# Substitutions in an antibody Fv against a stress-response A/B barrel protein

The target was a stress-response A/B barrel domain-containing protein from Verrucomicrobiota, possibly just one domain of it.

Target sequence: MMHLASLTRKLMFLPNACTNTIALRIVTAMFSHVVIFWTQTDVPNATEQLLAGAEKYLKPCPGVLHYHCGRMADSHRDVVDQSYQVALNLVFEDRAAQDDYQTHPLHVEFVEKIFKTCCERVVVYDFEN

Starting Fv, with the heavy and light chains each numbered sequentially: VH: EVHLQQSGPELVKPGASVKMSCKTSGYTSTDYSMHWMKQSHGKSLEWIGGIDSVFGIITYNQKFKVRATLTVGRSSSTAYMDLRSLTSEDSAVYYCVRMALLYGSPEDVWGAGTTVTVSS VL: DIVLTQSPGSLTVSLGQRATISCRASESVTFEGLKFMHWYQQKPGQSPKLLIYRASNLAFGIPARFNGSGSGTDFALTINPVEADDVATYFCQQDLFSKITFGGGTKLEIK

All structures and outcomes here came from computational predictions assessed at the binding interface, and none was measured.

Mutant 1. Heavy Gly104Tyr with light Asp95Asn/Leu96Arg/Phe97Trp was predicted to bind far worse than the starting design, the first incumbent. In the incumbent, light Asp95 formed a salt bridge with target Lys116, and light Phe97 lay against target Phe115, Cys119, Glu120 and Arg121. Heavy Gly104 and light Leu96 only grazed the target. The mutant gave no reliable binding pose and was set aside. Added bulk, or a new positive charge near target Lys116, may have been responsible, but the four substitutions could not be judged separately.

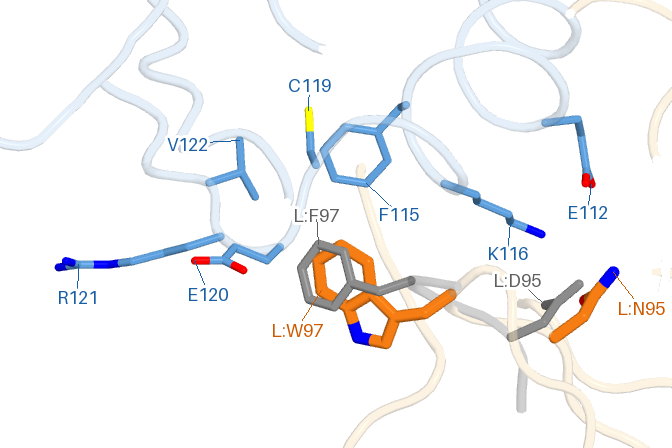
Light Phe97Trp and Asp95Asn near target Phe115, Lys116 and Arg121, with old side chains in gray, new ones in orange and target residues in blue. Only one of the repeated predictions is pictured each time, with dashes for its possible hydrogen bonds; some don't hold up in repeat predictions, and the text doesn't count them.

Mutant 2. Following light Glu32Ser, the complex was computed to be less stable. Glu32, in CDR-L1, had packed against and hydrogen-bonded to target His33 on a strand and His107 on a helix. Serine kept a bond to His107 and found target Gln102, but lost His33 and the packing, while light Ser98 gained a bond to the backbone of target Thr117. A carboxylate probably bridged the histidines better than a short hydroxyl could. Glu32 was retained.

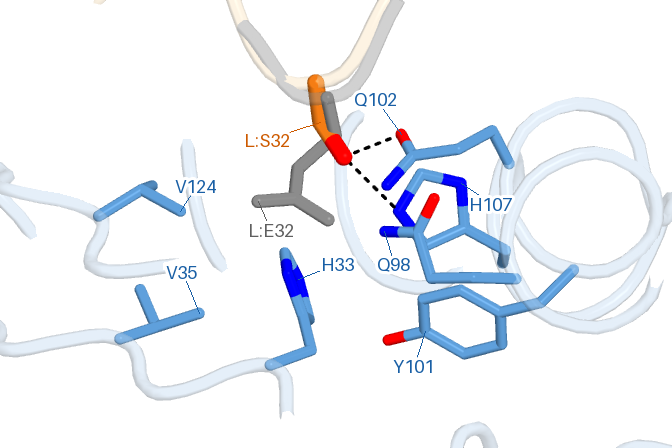
Light Glu32Ser beside target His33, Gln102 and His107.

Mutant 3. Making light Asp95Gln left predicted binding about where it was. Asp95, in CDR-L3, had paired with target Lys116 but also sat close to the like-charged target Glu112. Glutamine gave up the salt bridge and packing for a backbone hydrogen bond to Lys116, and light Phe31 picked up target Val124. Losing an attraction and a repulsion together may have roughly cancelled out. The incumbent stayed.

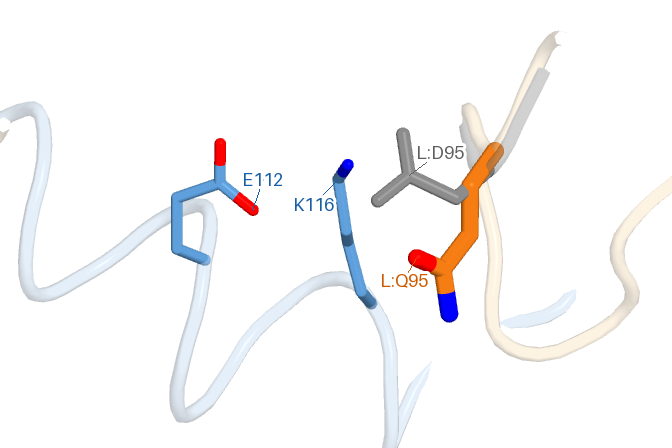
Light Asp95Gln with target Glu112 and Lys116.

Mutant 4. Under light Phe97Asp, the modelled interface became weaker. The CDR-L3 ring had covered target Phe115 and the stretch from Cys119 to Arg121, where a loop runs into a strand. Aspartate made only glancing contact with target Lys116. The heavy CDR-H3 loop gained contacts with target Pro105 and Glu109, but light Glu32 lost its bond to target His107 and light Arg54 its salt bridge with target Glu112. A small charged group seemed a poor replacement for a broad nonpolar face, even with an arginine nearby. Phe97 was kept.

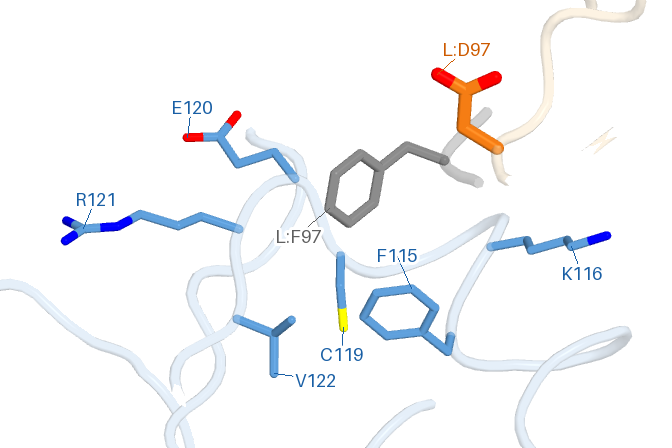
Light Phe97Asp near target Phe115, Lys116, Cys119, Glu120 and Arg121.

Mutant 5. Given light Leu34Ile, the expected binding was essentially unaltered. Both isomers rested on target Val108 and Val111, on the face of a helix, and light Phe31 additionally reached target Val124 in the mutant. This nonpolar patch apparently accepted either branching pattern. The substitution was not carried forward at this point.

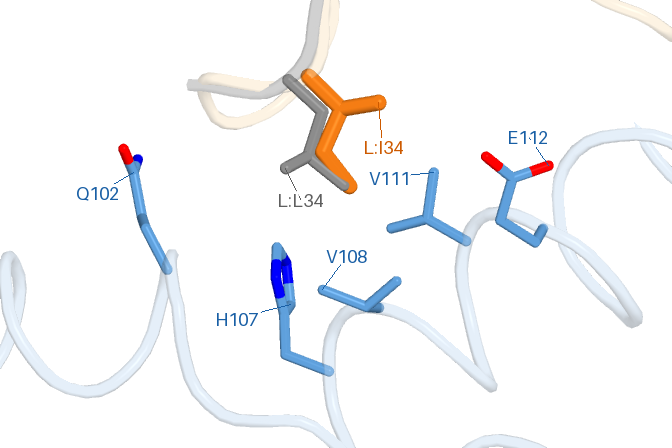
Light Leu34Ile against target Val108 and Val111.

Mutant 6. Light Gly33Leu/Arg54Ser/Asp95Asn/Phe97Asp came out far worse than the incumbent in the prediction. Light Gly33 had merely brushed target Gln102, but the other substitutions removed the salt bridges to target Glu112 and Lys116 along with the ring on target Phe115. No dependable pose emerged, and the mutant was dropped. Phe97Asp had been unfavorable alone and probably contributed, though the share of each change was unknown.

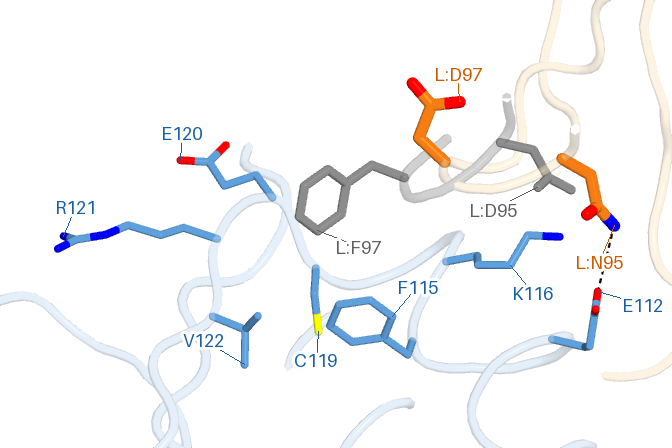
Light Phe97Asp and Asp95Asn near target Glu112, Phe115, Lys116 and Arg121.

Mutant 7. After light Phe97Leu, the predicted complex was less stable. Leucine still touched target Phe115 but no longer reached Cys119, Glu120 or Arg121. Light Asp95 also traded its packing on target Lys116 for a backbone hydrogen bond. Taken with the aspartate result, this suggested that nonpolar character alone was insufficient and that the site favored the reach and flat face of the ring. Phe97 again stayed.

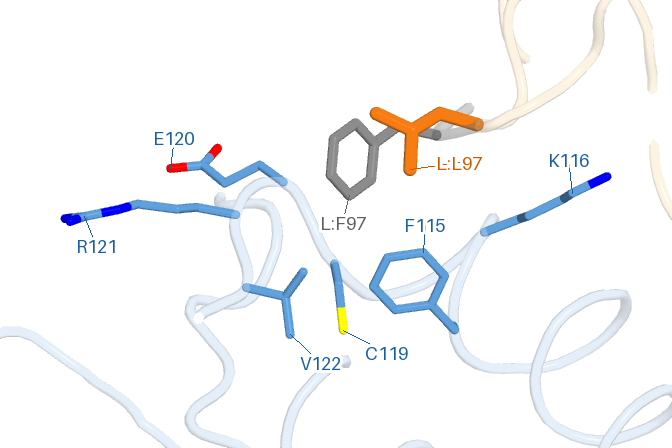
Light Phe97Leu with target Phe115, Cys119, Glu120 and Arg121.

Mutant 8. Combining heavy Leu101Ile with light Phe31Arg/Leu34Ile/Arg54Tyr sent predicted binding sharply down. Light Phe31 had occupied a hydrophobic patch formed by target Val35, Val111, Phe115 and Val122, where strands meet helix. Heavy Leu101 had leaned on target Glu112, the salt-bridge partner of light Arg54. The mutant could not be placed with confidence and was discarded. Burying arginine in that patch was a plausible cause, as was losing the salt bridge, but only Leu34Ile had been tested alone, and it had been neutral.

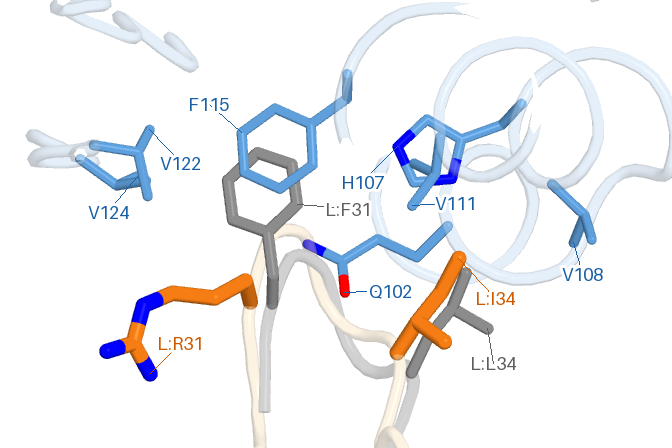
Light Phe31Arg and Leu34Ile near target Val108, Val111, Phe115 and Val122.

Mutant 9. With heavy Gly104Thr, the computed interface grew stronger. Glycine, in CDR-H3, had hardly touched target Val108 and Glu109, whereas threonine packed against target Pro105 and Val108. Its small branched side chain probably filled spare room along the helix, outweighing the loss of packing between heavy Asp31 and target Lys113. This mutant became the incumbent.

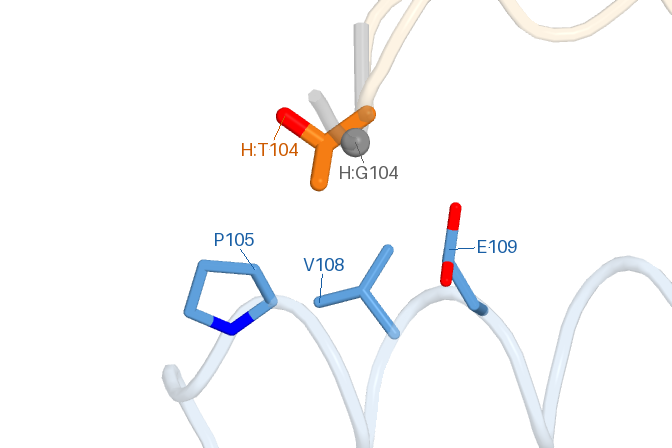
Heavy Gly104Thr beside target Pro105, Val108 and Glu109.

Mutant 10. For light Phe36Leu, the expectation was improved binding. Phenylalanine had contacted target Val111 and Lys116, and in this model leucine kept only Lys116. Elsewhere, heavy Asp31 regained its packing on target Lys113, heavy Tyr103 reached target Val108, and light Phe97 made a backbone hydrogen bond to target Gln40. Heavy Leu101 lost target Glu112, and heavy Thr104 lost its new contacts. The local contacts did not explain the gain, although a smaller side chain may have let the surrounding loops settle differently. Leu36 joined Thr104 in the incumbent.

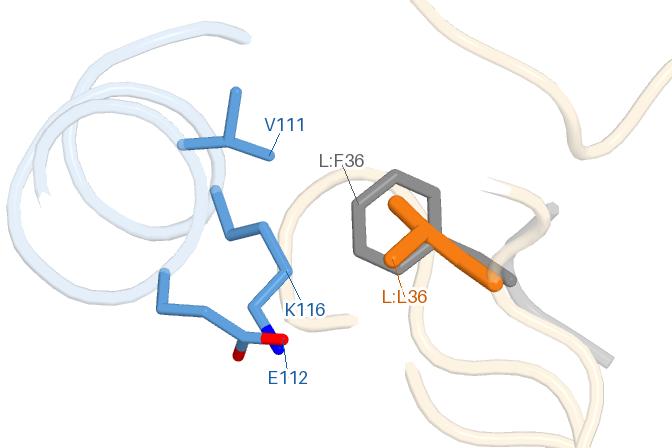
Light Phe36Leu near target Val111, Glu112 and Lys116.

Mutant 11. Heavy Tyr103Ile was predicted to be about equivalent to the incumbent. Tyrosine had lain across target Pro105 and Val108, while isoleucine held only Pro105, and heavy Ile57 gained contact with target Gln49. The aromatic ring therefore seemed dispensable at this CDR-H3 position, in contrast to light position 97. With no clear gain, Tyr103 remained.

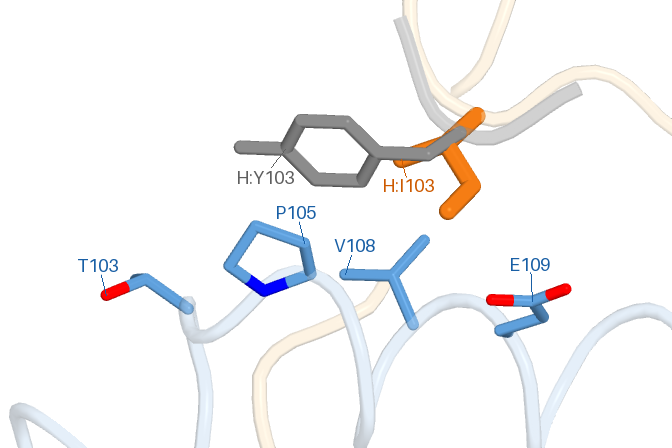
Heavy Tyr103Ile beside target Pro105, Val108 and Glu109.

Mutant 12. Following heavy Asp31Glu/Asp52Asn and light Glu32Asp/Leu34Ile, the modelled complex was more stable. Heavy Glu31 preserved the salt bridge with target Lys113, and heavy Asn52, in CDR-H2, hydrogen-bonded to target Thr117, which aspartate had only skimmed. Light Asp32 kept the bonds to target His33 and His107 but packed only on the latter. Light Ile34 held target Val111 and exchanged Val108 for His107. Heavy Phe55 also gained target Thr117 and Cys118, and heavy Tyr103 gained target Glu109. Closer engagement around Thr117 offered a reasonable explanation, but no single substitution could be credited. All four entered the incumbent.

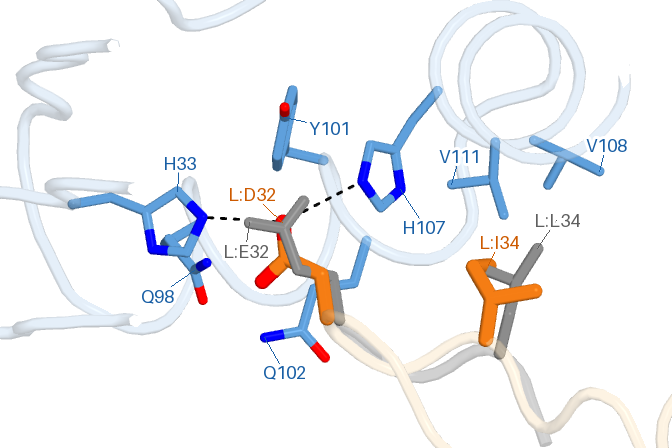
Light Glu32Asp and Leu34Ile with target His33, His107, Val108 and Val111.

Mutant 13. Introducing light Asp32Asn lowered predicted binding. Aspartate had bridged target His33 and His107, but asparagine bonded to target Gln49 and Thr117 in a different part of the site, implying that the Fv had docked differently. Heavy Ile57 lost target Thr117, heavy Tyr103 lost target Glu109, and light Arg54 lost target Val108. Because the amide is nearly the same size as the acid, this result and the earlier serine pointed to the carboxylate as what suited the histidines. Asp32 was retained.

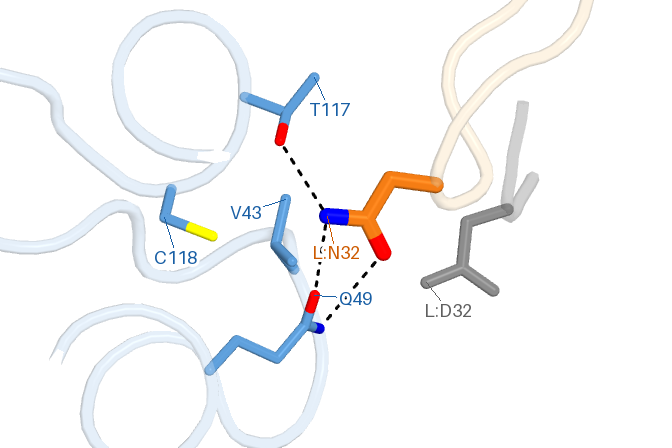
Light Asp32Asn near target Gln49 and Thr117, with the old binder laid onto the new pose.

Mutant 14. Under heavy Asn52Gly with light Asp95Asn/Phe97Ile/Ser98Ala, the predicted interface became far weaker. These substitutions removed the amide bonded to target Thr117, the charge paired with target Lys116, the ring on target Phe115 and the hydroxyl bonded to the Lys116 backbone. No trustworthy pose was found, so the incumbent stood. Losing several neighboring contacts at once was probably too much, though the causes could not be separated.

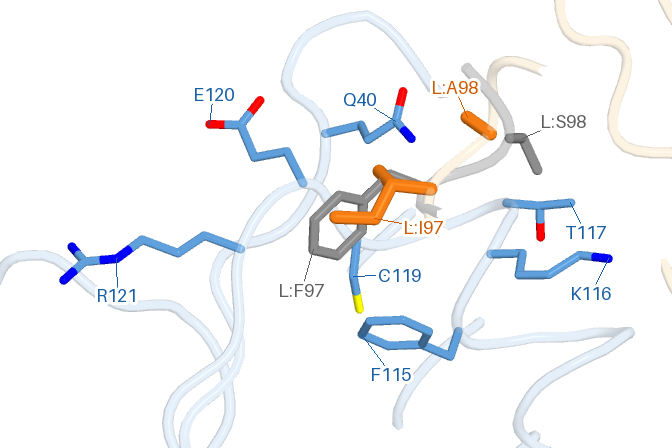
Light Phe97Ile and Ser98Ala near target Gln40, Phe115, Lys116 and Arg121.

Mutant 15. Given light Leu36Tyr, the expected binding was greatly diminished. In the current incumbent, leucine touched both target Val111 and Lys116. Tyrosine kept Lys116 and hydrogen-bonded to target Glu112, but lost Val111. Despite some new contacts elsewhere, heavy Phe55 came away from target Thr117 and Cys118, and light Phe31 from target Val35. Since leucine had also outperformed phenylalanine, a ring here probably disturbed the wider fit, and a new hydrogen bond did not make up for it. Leu36 stayed.

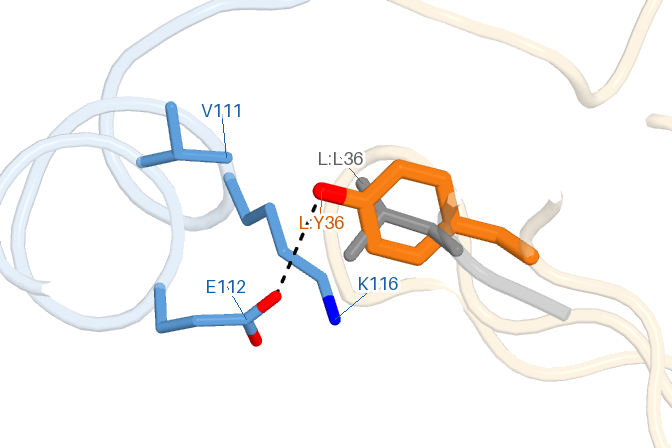
Light Leu36Tyr with target Val111, Glu112 and Lys116.

The best design overall was mutant 12, carrying heavy Asp31Glu/Asp52Asn/Gly104Thr and light Glu32Asp/Leu34Ile/Phe36Leu. It was predicted to bind far better than the starting Fv, with a confidently modelled interface.

Final sequence: VH: EVHLQQSGPELVKPGASVKMSCKTSGYTSTEYSMHWMKQSHGKSLEWIGGINSVFGIITYNQKFKVRATLTVGRSSSTAYMDLRSLTSEDSAVYYCVRMALLYTSPEDVWGAGTTVTVSS VL: DIVLTQSPGSLTVSLGQRATISCRASESVTFDGIKLMHWYQQKPGQSPKLLIYRASNLAFGIPARFNGSGSGTDFALTINPVEADDVATYFCQQDLFSKITFGGGTKLEIK

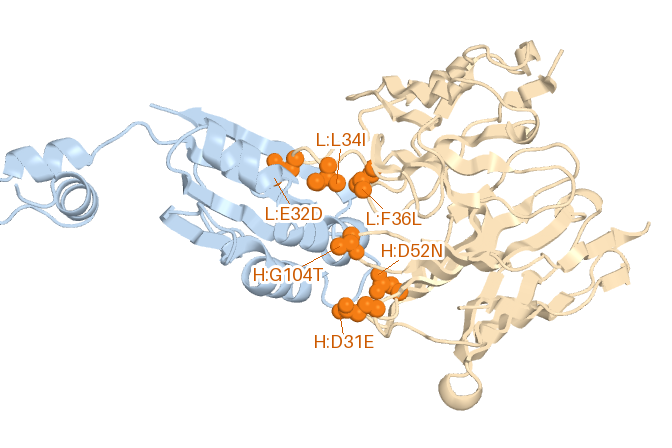
The whole final complex, with the target in pale blue, the binder in pale orange and side chains that differ from the start as orange spheres.

The predictions favored a binder that covered the target's helical surface from Pro105 to Cys118 and the strands beside it. The clearest preferences were in the light chain: phenylalanine at 97 across target Phe115 and Cys119 to Arg121, an acid at 32 between target His33 and His107, and leucine at 36 against target Val111 and Lys116. Light position 34 accepted leucine or isoleucine. Light Phe31 filled the hydrophobic patch around target Val35, though it was never varied alone.

In the heavy chain, threonine was favored over glycine at 104, although its direct contacts did not persist, and 103 accepted tyrosine or isoleucine. Heavy Asn52, Phe55 and Ile57 gathered around target Thr117. Salt bridges linked heavy Glu31 to target Lys113, heavy Lys65 to target Asp42, light Arg54 to target Glu112 and light Asp95 to target Lys116, though glutamine served about as well at light 95.

The predictions argued against smaller side chains at light 97, neutral ones at light 32 and aromatic ones at light 36, and against replacing several established contacts with different chemistry at once.